The starting design is a nanobody that sits against a helix and a neighbouring strand of a Streptomyces anti-sigma factor antagonist, mainly through its CDR2 and CDR3 loops.

Target sequence: MPVERLVITPAVVERDAVLALAGELDLGGEAVLARAVSEMLDAGYRRVVLDCAGISFCDSRGFNALLAARQATQDAGAVLALAAVPERLQHLLTLVGAEEIFTTASTVEQARLTLAAADRQSEPT

Starting nanobody: QLQLVESGGGLVQAGGSMRLSCAASRNIGNYSMGWHRQAPGKQRELVAKIVLEATNYADSVKGRFTISRDNTKNTVYLQMNSLKVEDTAVYYCAALDFNTLEEYWGQGTQVTVSS

Predicted complex (target, then binder):
């Protein structure tokens, strides 16, 4: 195939939904990511990690898909983190001023630890 | 390509129990699996969903119905307890493939609850 469409591999680690993203995050991948995230939230997962290590390309539509995923998790009272963000995607996030609005971590495990801490802080009230 | 076949339906008295099975033609571990039902004259509604290890239920069946799966048998179950006449419907097994956004549906199995 001349274009690598986004492939999402879902997994659970303890209480966390981990969505491994591989391929191109663009217009064709927007719907796939949105559905995967909504399915996890609808099933009751409250902590969602997007493992970005396999993202080979991201354009403005792919960035908007990440924003929509963040908004959907926020609307559901859940938390989201991006893990293992490739250098090119990290540069895009920095360029558009979005590094402060996403929770990011260098590994899935670190992302999970960050979300677990955030989740506990939201629960005590 | 994914084929789903429901079984276990039939006639049951109110207050009774019934277990539905959904056999899949291949591994279902990466699919969002669920049971839906459609009563005569009504829209199809989600009854129960299982995604990875998480489950969720329609309010009308919480505490009475349990969804589960056995990945070694490629089978999803719906255990229905304390059945009511309003649970009468055709029950459908459904699967969602995240990567293609395709939904796969079984042919349905009739559940009739008599008073």
């Amino acid at each position: 195939m001349p274009v690598e469409r986004l492939v999402i591999t879902p997994a659970v680690v303890e209480r966390d939904a981990v969505l491994a993203l591989a391929g191109e995050l663009d217009l064709g991948g927007e719907a796939v990511l949105a559905r995967a995230v909504s399915e996890m939230l609808d099933a009751g997962y409250r902590r969602v990690v997007l493992d970005c290590a396999g993202i080979s390309f991201c354009d403005s539509r792919g960035f908007n898909a990440l924003l929509a995923a963040r908004q959907a998790t926020q609307d559901a009272g859940a938390v989201l983190a991006l893990a293992a963000v490739p250098e090119r995607l990290q540069h895009l996030l920095t360029l558009v001023g979005a590094e402060e609005i996403f929770t990011t971590a260098s590994t899935v495990e670190q992302a999970r630890l960050t979300l677990a801490a955030a989740d506990r802080q939201s629960e005590p009230t | 390509q994914l084929q789903l076949v429901e079984s276990g339906g039939g006639l049951v008295q109110a207050g009774g129990s019934m277990r539905l099975s959904c056999a899949a033609s291949r591994n279902i571990g990466n699919y969002s699996m669920g049971w839906h039902r459609q009563a005569p004259g009504k829209q199809r509604e989600l009854v129960a969903k299982i995604v990875l290890e998480a489950t969720n239920y329609a309010d009308s069946v919480k505490g009475r119905f349990t969804i589960s799966r056995d990945n070694t048998k490629n089978t999803v179950y719906l255990q229905m307890n304390s059945l009511k006449v309003e649970d009468t419907a055709v029950y459908y097994c459904a699967a969602l493939d995240f990567n293609t956004l395709e939904e796969y549906w079984g042919q349905g199995t009739q559940v009739t609850v008599s008073s």

All structures and effects on binding described here are computed predictions, not laboratory measurements. Residues are numbered sequentially along each chain, not by an antibody scheme, and mutations are always in the binder.

The binder's L52 lies in a largely hydrophobic patch formed by target P10, A11, V12, M40 and Y45, while its F98 rests against target P10, A36, E39 and M40. Binder K49 forms salt bridges with target E39 and D42, and binder E103 forms one with target R35. Hydrogen bonds link binder S32 to target E39, binder N99 to the backbone of target I8, and the CDR2 backbone to target Y45. Each variant is compared with the parent, the best design so far.

The first variant combines A54R, L101D and E103R, and is predicted to bind better. The longer R54 keeps alanine's contacts with target A43 and Y45 and adds G44. The salt bridge to target R35 passes from position 103 to D101, which gives up leucine's packing on target A31 and V32. No single mutation can take the credit, and all three enter the new parent.

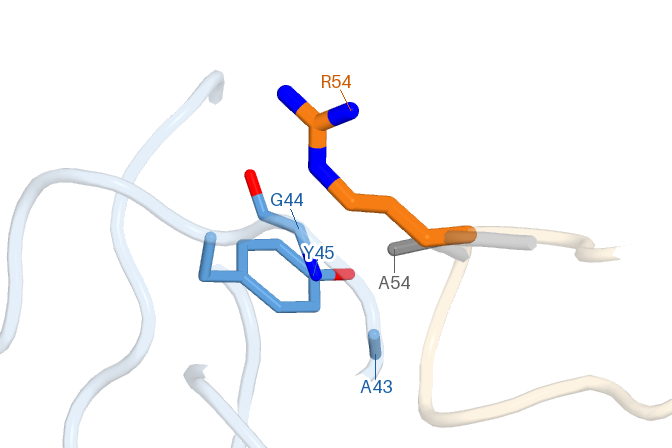
A54R beside target A43, G44 and Y45, with the old side chain gray, the new one orange and target residues blue. Only one of the repeated predictions is pictured each time, with dashes for its possible hydrogen bonds; the text follows the consensus of the predictions, so the two can differ.

With T100I and D101P, the design is predicted to bind better. Proline gives up the salt bridge to target R35, but position 100, previously without a steady contact, now hydrogen-bonds to that arginine through its backbone. Proline restricts backbone motion, so the pair may help by shaping CDR3. This variant becomes the parent.

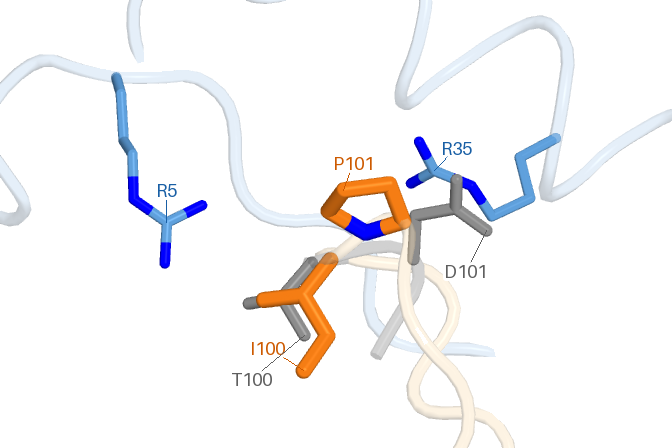
D101P and T100I near target R5 and R35.

R54A, I100T and P101A together are predicted to bind far worse. No reliable placement emerges, so there are no new contacts to inspect. In the parent, these positions cover target A43 to Y45 and border R35, so both loops may be disturbed at once.

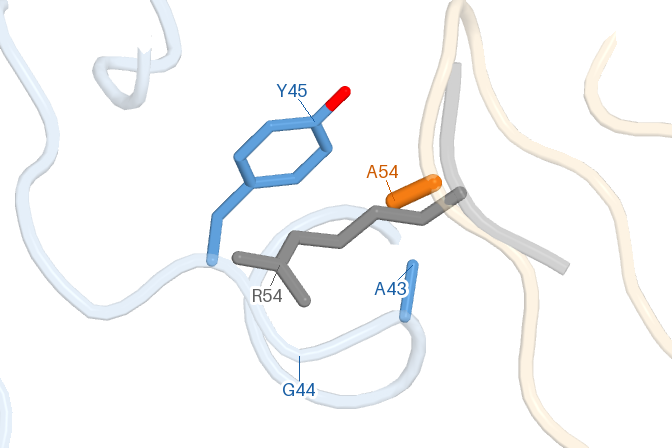
R54A with target A43, G44 and Y45.

A variant carrying F98L and P101A is predicted to bind much worse. Leucine still reaches target P10 and E39, but loses A36, M40 and the backbone hydrogen bond to R35. Binder A101 packs against that arginine without making up the loss. Position 98 may need a broad ring, although removing the proline could also matter.

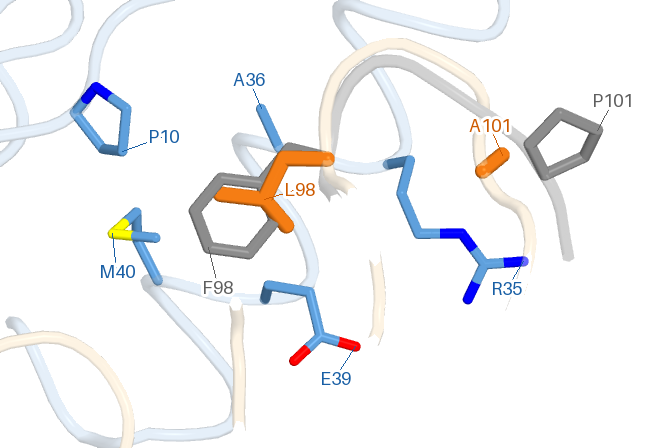
F98L and P101A among target P10, R35, A36, E39 and M40.

Next come R54S, I100T and P101L, and the design is predicted to bind far worse. Its position on the target is uncertain. Serine lacks the reach of the arginine that lay along target A43 to Y45, and leucine lacks proline's rigidity, but either explanation is conjecture.

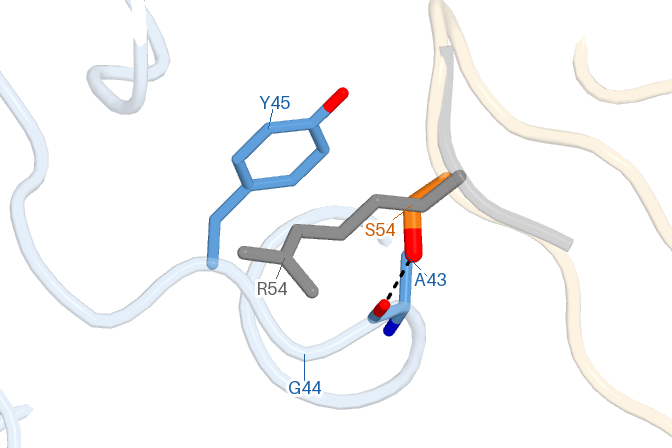
R54S next to target A43, G44 and Y45.

The combination of K49N, R54W and N99Y is predicted to bind much worse, and yields no dependable complex. Neutral asparagine cannot replace lysine's salt bridge to target E39, and bulky rings replace side chains fitted against target A43 to Y45 and V7 to I8. Any of these could be responsible.

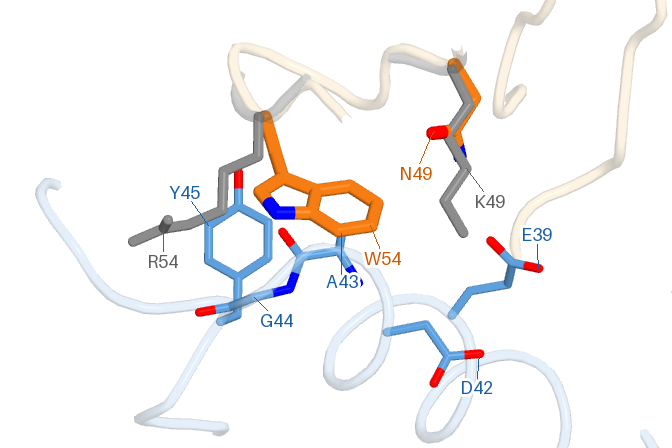
R54W and K49N laid onto the parent's pose, with target E39, D42 and A43 to Y45.

Given L52A and N99D, the nanobody is predicted to bind far worse and cannot be placed with confidence. Alanine is probably too small to fill leucine's patch around target V12 and M40. Aspartate lacks the side-chain amide with which asparagine can donate a hydrogen bond to the backbone of target I8.

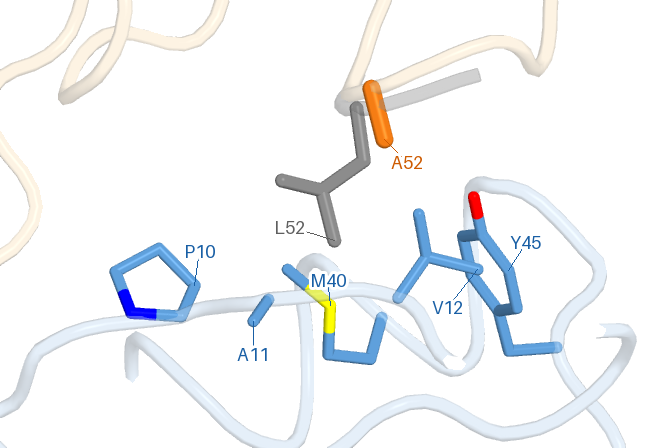
L52A laid onto the parent's pose, with target P10, A11, V12, M40 and Y45.

N30M with F98Y is predicted to bind better. Position 30 shifts its packing from target P10 to T9, while tyrosine preserves all of phenylalanine's contacts. Binder S32 and V51 gain packing on target E39, and binder N56 gains a hydrogen bond to the backbone of target A43. The benefit may come from these scattered adjustments, and both mutations join the parent.

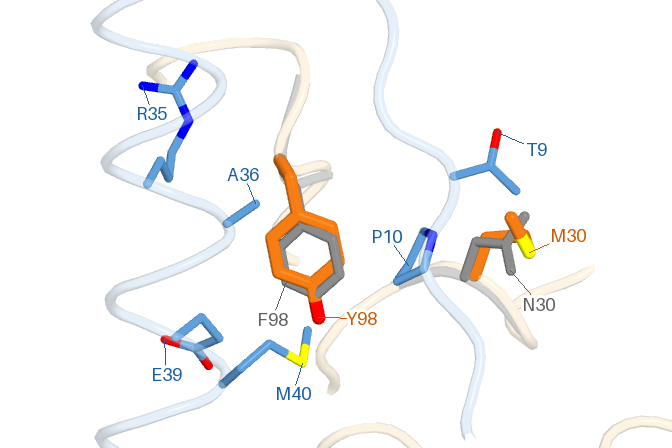
F98Y and N30M with target T9, P10, R35, A36, E39 and M40.

Pairing R54Y with D97E gives a variant predicted to bind far worse, with no trustworthy pose. Tyrosine replaces a flexible, charged side chain against target A43 to Y45, while the parent's D97 only grazes target R35. These contacts do not reveal the cause.

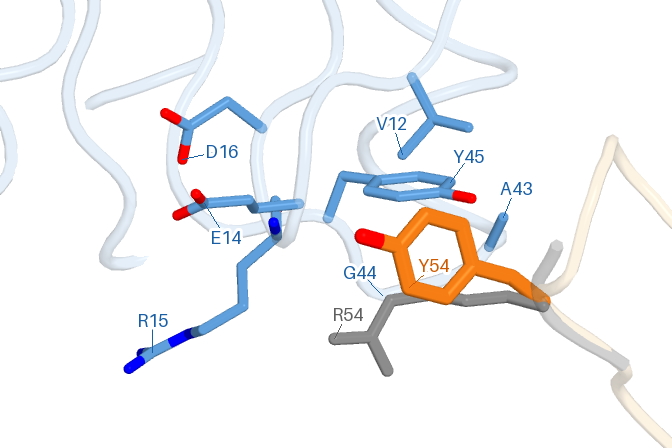
R54Y laid onto the parent's pose, near target V12, E14 to D16 and A43 to Y45.

The S32A and P101A variant is predicted to bind much worse. Removing the serine hydroxyl removes its hydrogen bond to target E39. Position 101 hardly meets the target before or after, yet binder Y98 and I100 both lose their backbone hydrogen bonds to target R35. A residue may thus matter by positioning its neighbours.

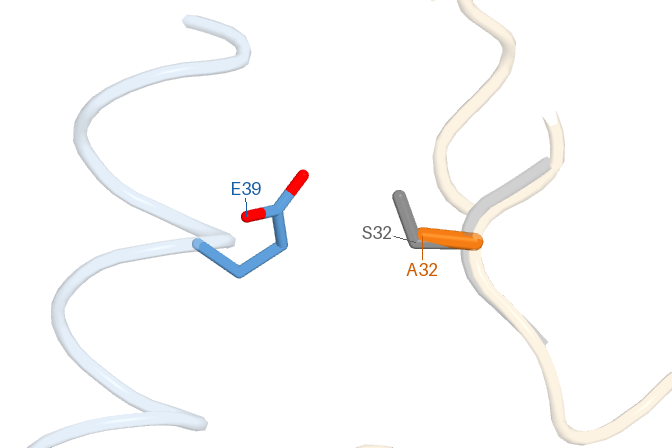
S32A beside target E39.

With M30D and I100T, the design is predicted to bind worse. Aspartate loses methionine's contact with target T9 and finds no steady replacement. Threonine keeps the backbone hydrogen bond to target R35, but binder S32 and Y98 stop packing on target E39 and A36, respectively, suggesting a looser fit.

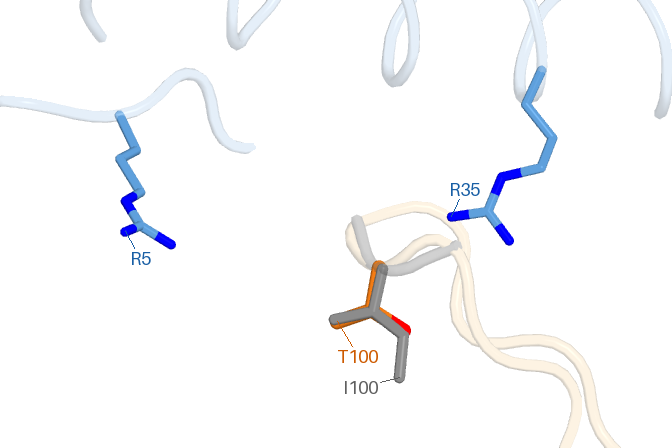
I100T near target R5 and R35.

L52I and I100Y together are predicted to bind far worse. Isoleucine matches leucine in size but branches closer to the backbone, and it misses target Y45. Meanwhile, target R35 loses its hydrogen bond to binder position 100 and its packing with binder L96, so either loop could account for the decline.

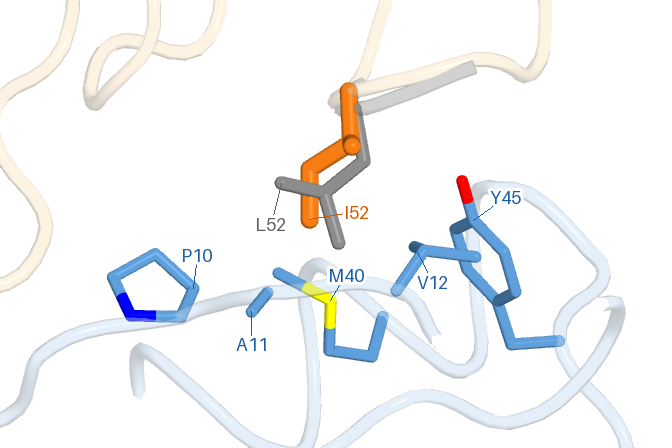
L52I among target P10, A11, V12, M40 and Y45.

When L52I comes with L96F instead, the variant is again predicted to bind far worse. Isoleucine still misses target Y45. Phenylalanine keeps leucine's contacts with target R35 and E39, but binder N56, Y98 and I100 each lose a hydrogen bond, perhaps because the larger ring shifts the interface.

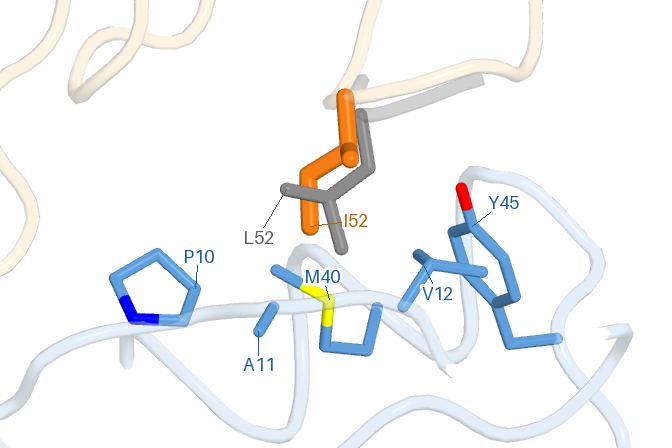
L52I facing target P10 to V12, M40 and Y45.

A design bearing L52M and I100H is predicted to bind worse. Methionine reaches all of leucine's partners, and histidine retains the backbone bond to target R35, which may explain the milder decline. However, hydrogen bonds from binder V51 to target Y45 and from binder N56 to target A43 disappear.

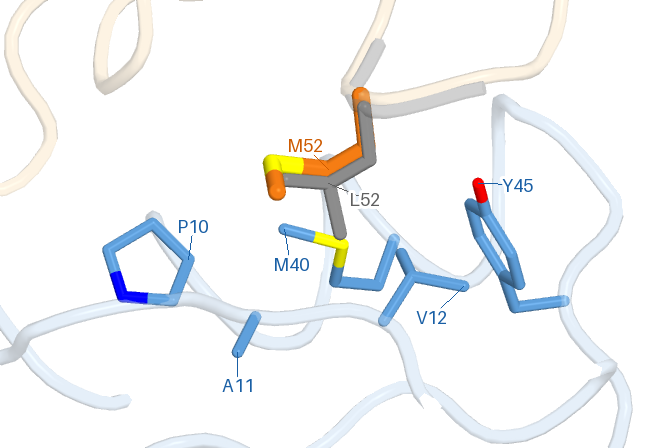
L52M with target P10, A11, V12, M40 and Y45.

R54A, Y98F and I100T restore three starting residues, and the result is predicted to bind much worse. Among these positions, only arginine's contact with target G44 is lost. Elsewhere, binder S32 and V51 stop packing on target E39, and binder N56 switches its hydrogen bond from target A43 to D42. Such modest changes do not fully explain so large a drop.

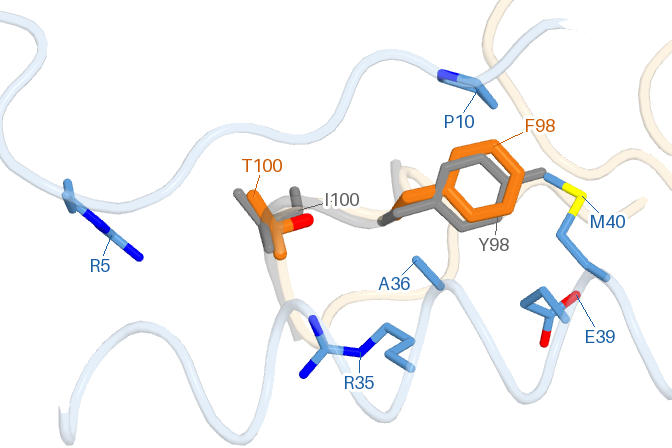
Y98F and I100T with target R5, P10, R35, A36, E39 and M40.

Combining R54A and Y98F with N99D produces a variant predicted to bind far worse, without a credible placement. The parent's N99 holds target R5, V7 and I8, and a negative charge may suit that stretch of backbone poorly, though its effect is not isolated.

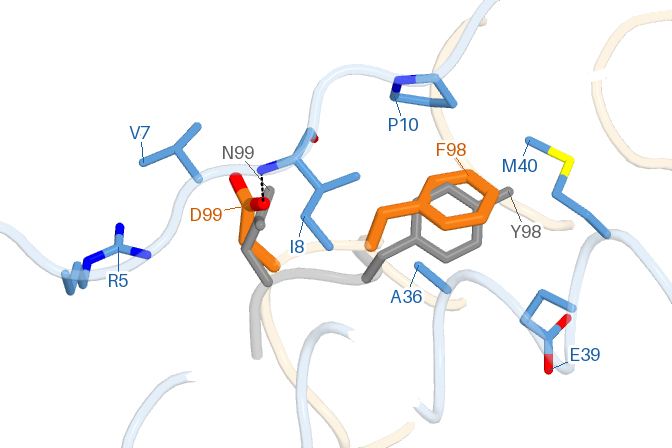
Y98F and N99D with target R5, V7, I8, P10, A36, E39 and M40.

L52W plus I100Y is predicted to bind much worse. Tryptophan keeps only target A11 and V12, losing P10, M40 and Y45, as though too large for the patch. Binder V51 loses its backbone hydrogen bond to target Y45, and binder Y100 merely brushes target R35.

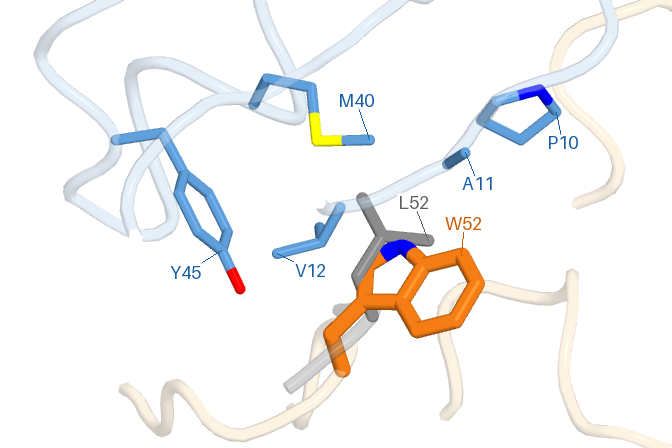
L52W beside target P10, A11, V12, M40 and Y45.

With K49N and E53L, the nanobody is predicted to bind far worse, and its pose is unresolved. Asparagine removes the charge that paired with target E39, while leucine replaces a glutamate contacting target V12 and Y45. Both K49N variants fare badly, which implicates the salt bridge without isolating it.

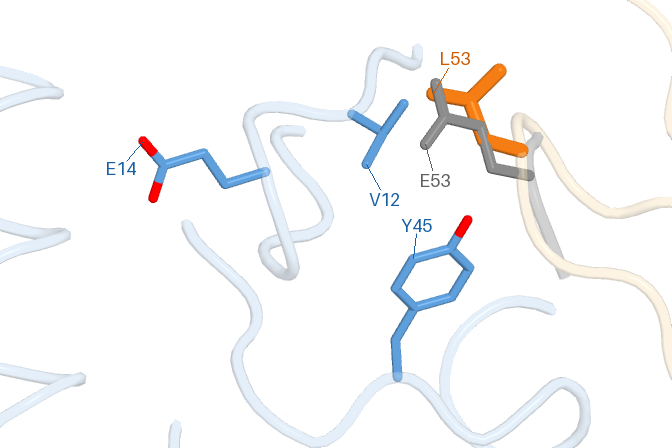
E53L near target V12, E14 and Y45.

The best design overall carries N30M, A54R, F98Y, T100I, L101P and E103R relative to the start. It is predicted to bind far better than the starting nanobody, with moderate confidence in the modelled interface.

Final nanobody: QLQLVESGGGLVQAGGSMRLSCAASRNIGMYSMGWHRQAPGKQRELVAKIVLERTNYADSVKGRFTISRDNTKNTVYLQMNSLKVEDTAVYYCAALDYNIPERYWGQGTQVTVSS

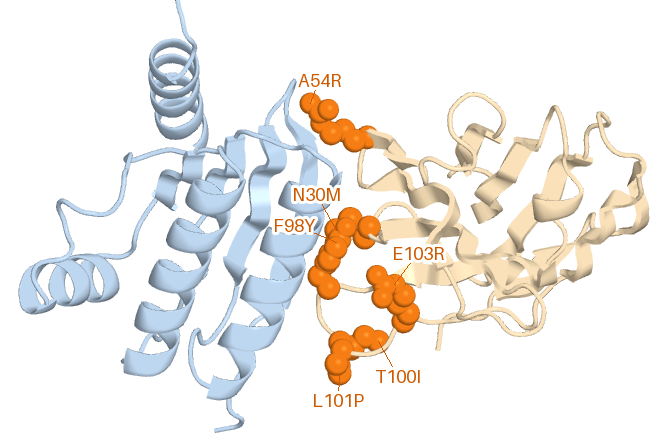
The final complex, with the target pale blue, the binder pale orange and side chains that differ from the start as orange spheres.

For this target, the predictions favor two hydrophobic anchors on the binder: leucine at 52, spanning target P10 to V12, M40 and Y45, and an aromatic ring at 98, tyrosine in the best design, between target P10 and the helix. They also favor binder S32 and K49 as polar partners for target E39, binder N99 against the backbone of target I8, arginine at 54 along target A43 to Y45, and methionine at 30 beside target T9. Binder I100 and P101 appear to help present the CDR3 backbone to target R35.

Because mutations always come in groups here, each preference is an inference. With that caution, the predictions argue against shrinking, enlarging or rebranching binder residue 52, placing large rings at 54, 96, 99 or 100, removing the ring at 98 or the proline at 101, and giving up the polar contacts with target E39 and I8.